Designing a minibinder against Legionella AlpA

The target is the prophage CP4-57 regulatory protein AlpA from Legionella, or possibly one domain of it.

Target sequence: MSELPILLYPKHVQKVLGVGPTKFYELAKLPDFPKPRNPLGKRPMYLRKEIEDWAINLDVNFNQGKNEVVHGEQ

The site spans the target's helical residues K15 to L17 and R48 to N57, along with neighboring loops. The binder is an 87-residue minibinder with three helices.

Starting design: MLSEKEAFKEHRKAVKDLRKFLENGGKASKKMLRKARIIFRRLRRMRRRRKKKGKGNDLKSIQLRVILRILRRIIKRLKKQLKKRSS

A model of the two together, with the target as the first chain:
């Protein structure tokens, strides 16, 4: 647990972000979400550092509202 | 008195600075470890508050979870470096 691999399969990314598969694939469609690598032309993998950098630099209101989560109150 | 939004920005910046400092070969100090633990507790409280308000699945909560994961790794690294130098 203390040492995550440099390259993460989608399931590992879900664990890092603390989200399920549905939410993960929604996030993966965002234009600024890290792009996967396919080193052998096979299953997509993500760089751990890119995932962590993406998350730490998030601005909840930095886009046109596409990334905003509806809270149900105003 | 800082708003929750302003406090979060300060803590996020501090975590980013600590990560960069260590990546550049910076030397750990007890003061640095103490600061990191305080920030961890404050960010964990922010995450807990959002969960109580039913906001545990929004982007801010995801961000808080990842920042806490990064900061826990930083704290572990600071402890390890201080142990090596205490002999």
């Amino acid at each position: 647990m203390s040492e995550l691999p440099i390259l993460l399969y989608p399931k590992h990314v879900q664990k890092v972000l603390g989200v399920g598969p549905t939410k993960f694939y929604e996030l993966a469609k965002l234009p600024d979400f890290p792009k996967p690598r396919n080193p052998l032309g096979k299953r997509p993998m993500y760089l751990r550092k890119e995932i962590e950098d993406w998350a730490i630099n998030l601005d909840v209101n930095f886009n046109q509202g596409k990334n905003e989560v509806v809270h149900g109150e105003q | 008195m800082l708003s929750e939004k302003e406090a979060f920005k300060e803590h996020r910046k501090a975590v980013k600075d600590l990560r960069k400092f260590l990546e550049n070969g910076g030397k750990a100090s007890k003061k640095m470890l103490r600061k990191a633990r305080i920030i961890f507790r404050r960010l964990r409280r922010m995450r807990r508050r959002r969960k109580k308000k039913g906001k545990g699945n929004d982007l801010k909560s995801i961000q808080l979870r990842v920042i806490l994961r990064i900061l826990r790794r930083i704290i572990k690294r600071l402890k390890k470096q201080l142990k090596k130098r205490s002999s």

All structures and outcomes here come from computation, not from measurement. Each round mutates the running best and is compared with it.

1. Binder K5, in helix 1, has no steady contact with the target. What does K5E do? Computed binding goes up, and the mutant becomes the running best. E5 rests against target N61 and hydrogen-bonds to the backbone of target F62, while binder F8, M46 and R50 gain contact with F62. In this design, glutamate may help settle the loop so that its aromatic ring can be enclosed.

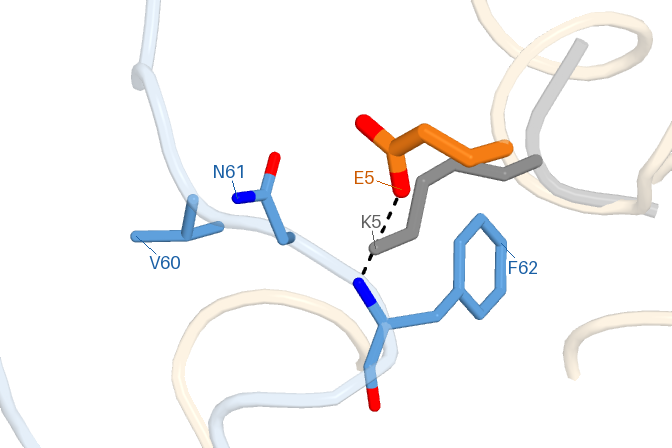
K5E near target V60, N61 and F62, with the old side chain gray, the new one orange and target residues blue. These views use one predicted model apiece and draw its polar contacts as dashes; only those that persist from model to model count as bonds in the text.

2. Binder R69, in helix 3, leans on target V16. How does R69Q fare? The prediction is about level, and the running best stands. Q69 hydrogen-bonds to the V16 backbone, while binder R65 loses its bond to the backbone of target G18. These changes may offset each other, and a positive charge seems dispensable here.

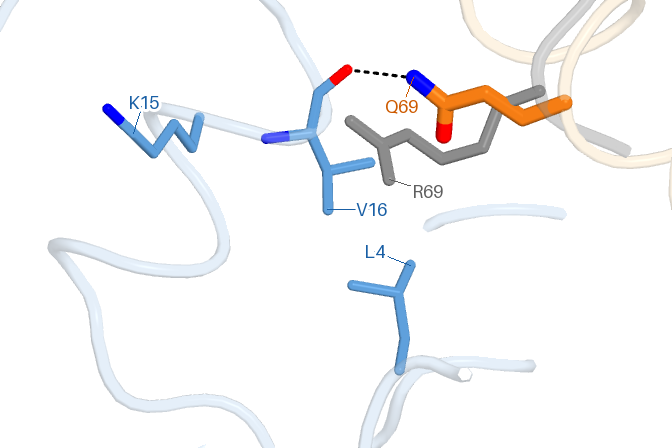
R69Q beside target L4, K15 and V16.

3. Binder A14, in helix 1, makes no lasting target contact, while L59, in helix 3, touches target V60, N67 and E68. What follows from A14G with L59K? The pair underperforms in silico and is dropped. G14 remains out of contact, K59 keeps only V60, and binder M46 leaves target F62. Glycine may weaken the helix, or lysine may suit a greasy neighbor poorly; the two effects cannot be separated.

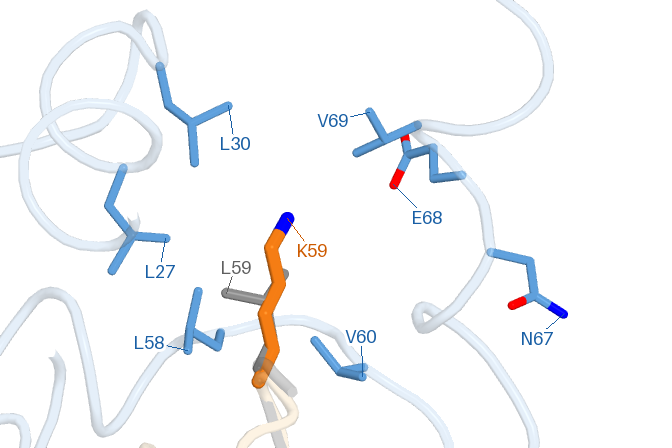
L59K with target L27, L30, L58, V60, N67, E68 and V69.

4. Binder R19, in helix 1, forms a salt bridge with target D53 but lies near the like-charged target K49. Where does R19Y leave the design? It comes out behind in the prediction. Y19 only grazes target K49 and E52, although binder R69 gains a hydrogen bond to the backbone of target K15. Removing a positive charge beside acidic residues probably costs more than escaping K49 saves.

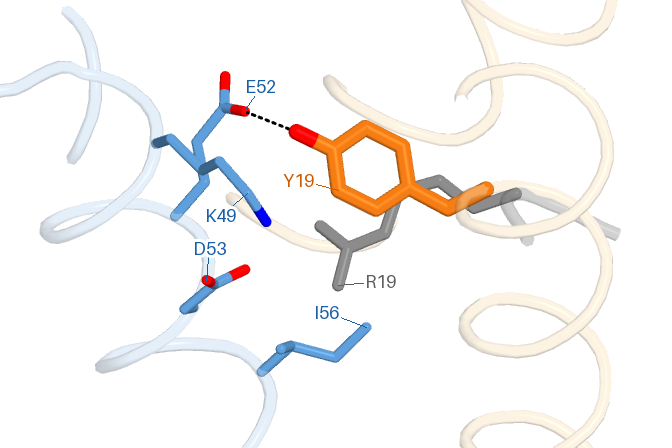
R19Y near target K49, E52, D53 and I56.

5. Binder N57, in the loop before helix 3, just brushes target G18 and K23. Does N57H matter? Computed binding hardly moves, so asparagine stays. H57 brushes K23 alone. Binder R65 swaps its hydrogen bonds to the backbone of target L17 and G18 for one to that of K15, and now rests on L17. Position 57's side chain seems too peripheral to count for much.

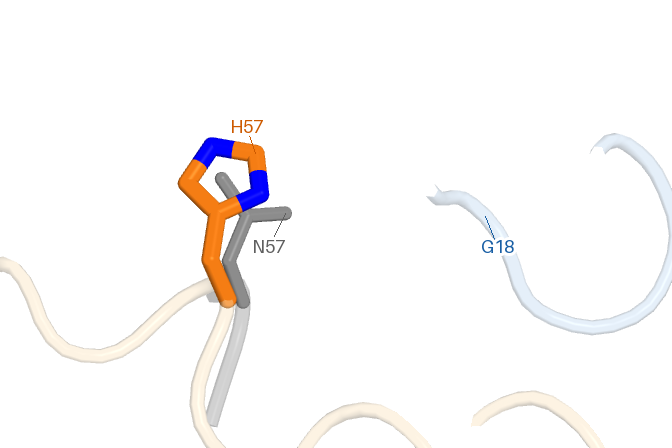
N57H next to target G18.

6. In the running best, K60 of helix 3 lies along target V60, N61 and F62 and hydrogen-bonds to the V60 backbone. What happens with K60M? The modelled interface deteriorates. M60 still touches V60 and F62, but the hydrogen bond and N61 contact go. Binder E5 also leaves N61, R50 leaves F62, and R12 loses its bond to the backbone of target I56. Methionine mimics lysine's greasy stem but lacks the amine that probably anchors this loop.

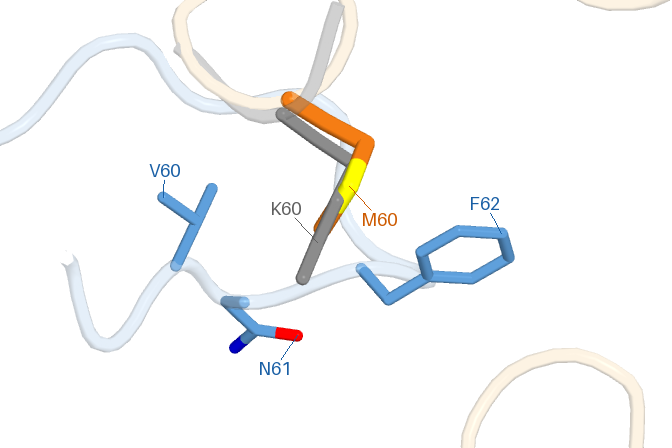
K60M with target V60, N61 and F62.

7. Binder E4, in helix 1, and R50, in helix 2, both touch target F62, and R50 also hydrogen-bonds to its backbone. How do E4K and R50N fare together? They outperform the running best in silico, and both are carried forward. K4 stays on F62, while N50 touches F62 and target N63 and bonds to the N63 backbone. The backbone of binder N57 also gains a hydrogen bond to target K23. The shorter asparagine may fit the loop better, but neither mutation can be credited alone.

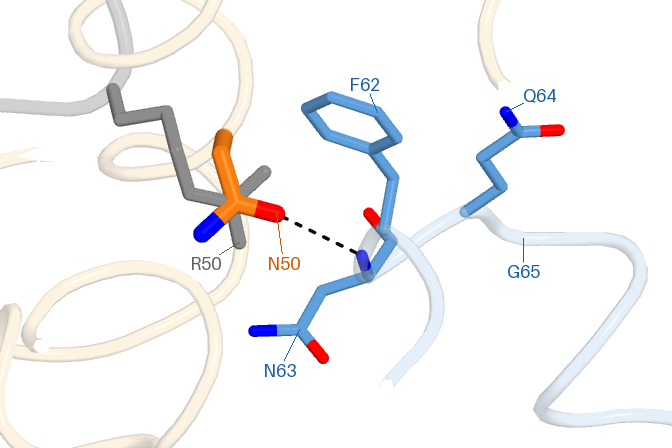
R50N beside target F62, N63, Q64 and G65.

8. Binder K16, in helix 1, presses on target I56 and hydrogen-bonds to target N57. What is the effect of K16H? Computed binding goes down sharply. H16 keeps the I56 contact but not the hydrogen bond. Binder R12 loses its bond to the I56 backbone, and K4 and M46 come away from target F62. Histidine likely lacks the reach to serve both I56 and N57.

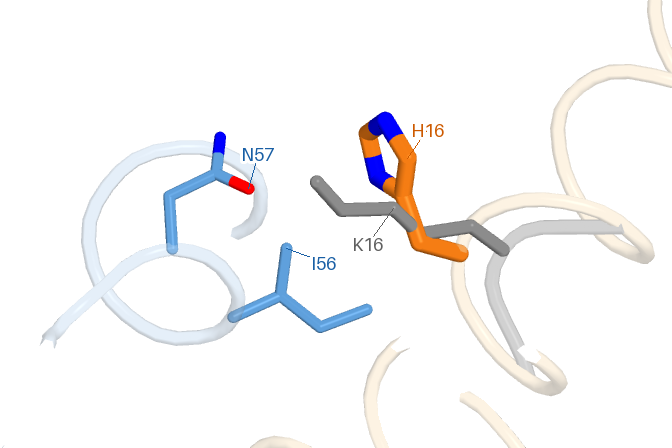
K16H near target I56 and N57.

9. Binder R19 still pairs with target D53, close to target K49. What about R19K? The two designs are roughly tied in the prediction, and arginine is retained. K19 makes only glancing contact with target E52 and D53, and binder E23 loses its salt bridge to K49. Set against the tyrosine result, this suggests that positive charge near the acidic patch matters more than a particular salt bridge.

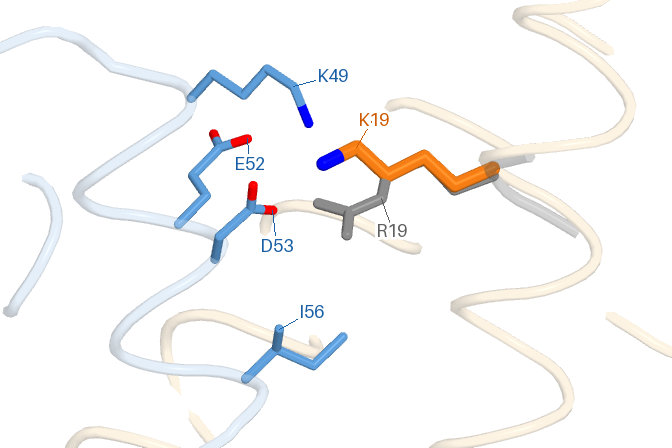
R19K with target K49, E52, D53 and I56.

10. Binder I62, in helix 3, nestles against target L17, V19 and L27. How does the interface respond to I62Y? It deteriorates badly in the model. Y62 lies on target G18, V19 and K23, away from both leucines. Binder R19 gains a salt bridge to target E52, but N50 leaves target F62, L59 leaves target L58, and binder N57 loses its bond to K23. Tyrosine is probably too bulky and polar for this hydrophobic patch.

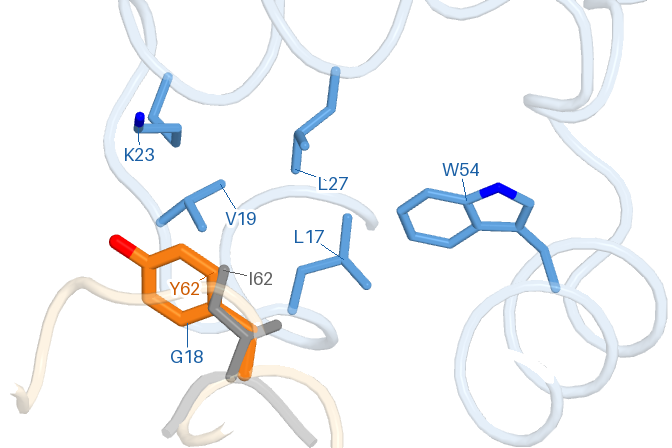
I62Y among target L17, G18, V19, K23, L27 and W54.

11. Binder F8, in helix 1, sits against target F62, and R69 against target V16. What comes of F8R plus R69M? The design falls far behind in the prediction and is set aside. The pose shifts: R8 forms a salt bridge with target D59, M69 touches target L4, V16 and E52, and binder V15 meets target I56. Binder K4 and E5 lose their hold on the F62 loop. Since position 69 tolerated glutamine, losing the aromatic partner for F62 is the likelier cause, though it was not tested alone.

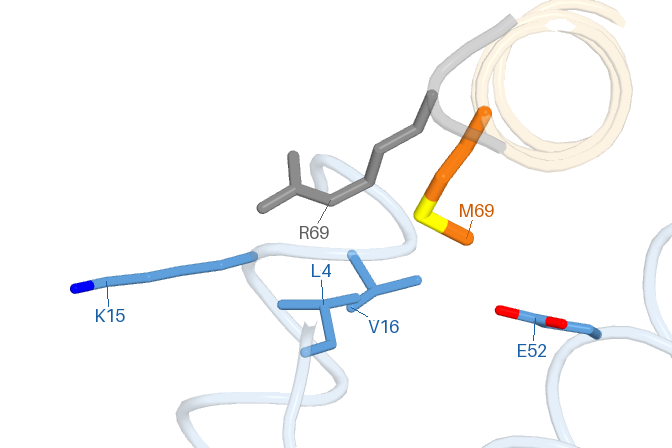
R69M near target L4, K15, V16 and E52.

12. Binder K53, in helix 2, skims target N63, Q64 and G65, and L64, in helix 3, skims target F62. What do K53Y and L64K do together? They underperform by a wide margin in silico. Neither new residue holds a target contact, and binder K4 and E5 part from F62. Such faint original contacts do not explain the size of the drop; a charge at position 64 might disturb the binder's own packing.

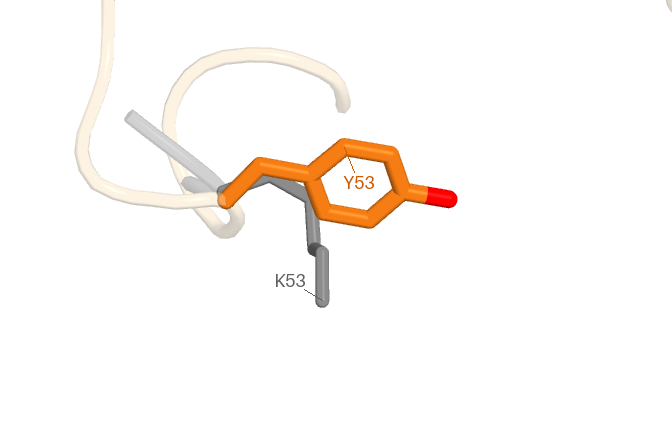
K53Y with the old binder laid onto the new pose, and no target residue close enough to be drawn.

13. Binder M46, in helix 2, touches target F62. How does M46I compare? Computed binding goes down. I46 has no stable target contact, binder E5 lets go of F62, and K60 leaves target N61, although V66 gains contact with target V16. The shorter, branched isoleucine apparently cannot reach the ring as flexible methionine does.

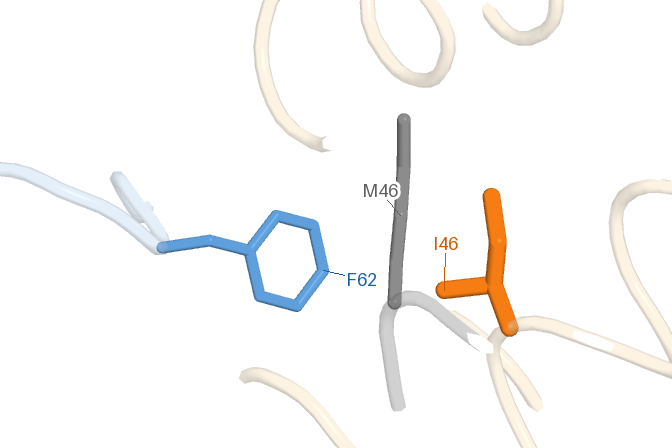
M46I beside target F62.

14. Binder I62 covers target L17, V19 and L27, while L64 lightly touches target F62. What is predicted for I62D with L64Y? The modelled interface deteriorates severely. No reliable binding arrangement emerges, so new contacts cannot be described. A carboxylate facing hydrophobic residues is a plausible cause, but tyrosine at position 64 may share the blame.

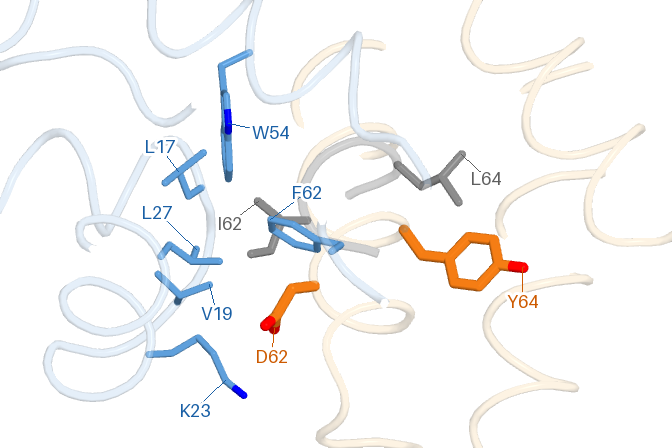
I62D and L64Y with target L17, V19, K23, L27, W54 and F62.

15. Binder K60 runs along target V60 to F62, bonding to the V60 backbone. How does K60Y turn out? It comes out behind in the prediction. Like methionine, tyrosine touches V60 and F62 but gives up N61 and the hydrogen bond. Binder E5 loses its N61 contact and its bond to F62, and R12 its bond to target I56. Both substitutions suggest that packing cannot replace lysine's amine.

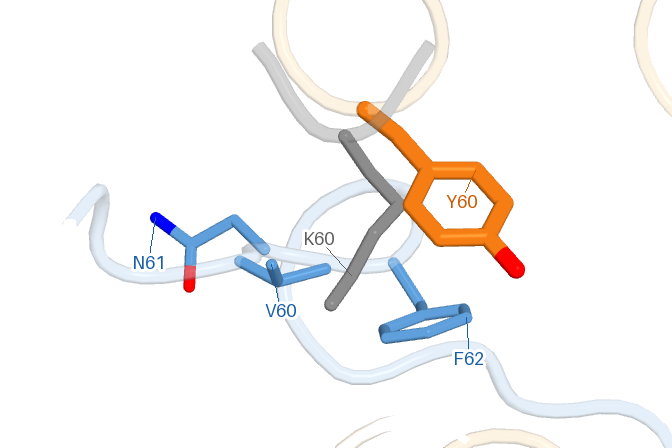
K60Y near target V60, N61 and F62.

16. Binder E5 touches target N61 and F62 and hydrogen-bonds to the F62 backbone. What happens when E5K restores the original lysine? Computed binding is essentially unchanged, and E5 stays. K5 scarcely reaches either residue, and binder E23 loses its salt bridge with target K49. The contacts do not explain the tie; perhaps glutamate matters less once K4 and N50 are present.

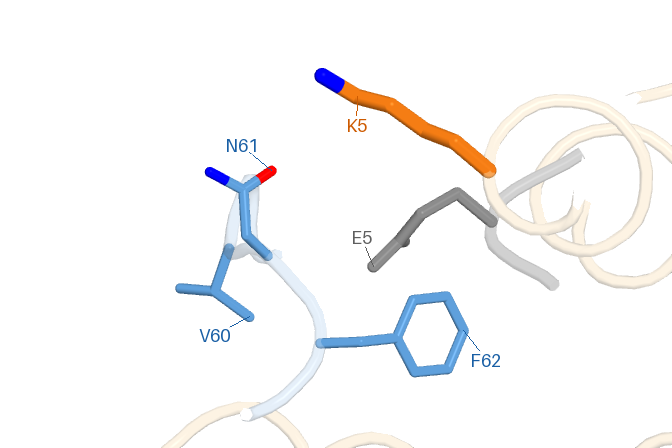
E5K with target V60, N61 and F62.

The best design overall comes from round 7 and carries E4K, K5E and R50N. It comes out far ahead of the start in the prediction, with a confidently modelled interface.

Final design: MLSKEEAFKEHRKAVKDLRKFLENGGKASKKMLRKARIIFRRLRRMRRRNKKKGKGNDLKSIQLRVILRILRRIIKRLKKQLKKRSS

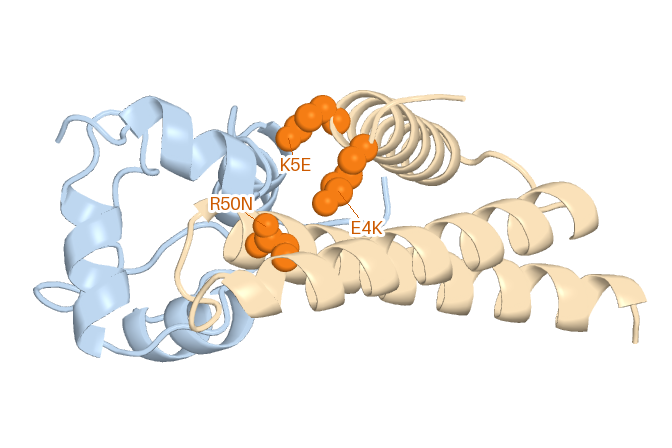
The whole final complex, with the target pale blue, the binder pale orange and side chains that differ from the start as orange spheres.

The predictions favor a binder that surrounds target F62 with nonpolar surface, here from F8 and a long, flexible M46, while polar groups engage the backbone of that loop. Lysine at binder position 60 is preferred for this job. N50 and E5 also bond to the loop, though N50 arrived together with K4 and E5's benefit depends on its surroundings.

The target's L17, V19 and L27 patch favors a compact hydrophobe such as binder I62. Target I56 and N57 favor a long hydrogen-bond donor such as K16, and the acidic E52 and D53 favor arginine or lysine at position 19. Binder R12, Q63, V66, I67, I70 and R73 also contact the target's R48 to L58 stretch but were never varied. Positions 57 and 69 each tolerate a polar substitute.

The predictions argue against an aromatic ring at position 19 or 62, histidine at 16, isoleucine at 46, and methionine or tyrosine at 60. Less certainly, since they were tried only in pairs, they discourage charges in place of the hydrophobic residues at 8, 59, 62 and 64.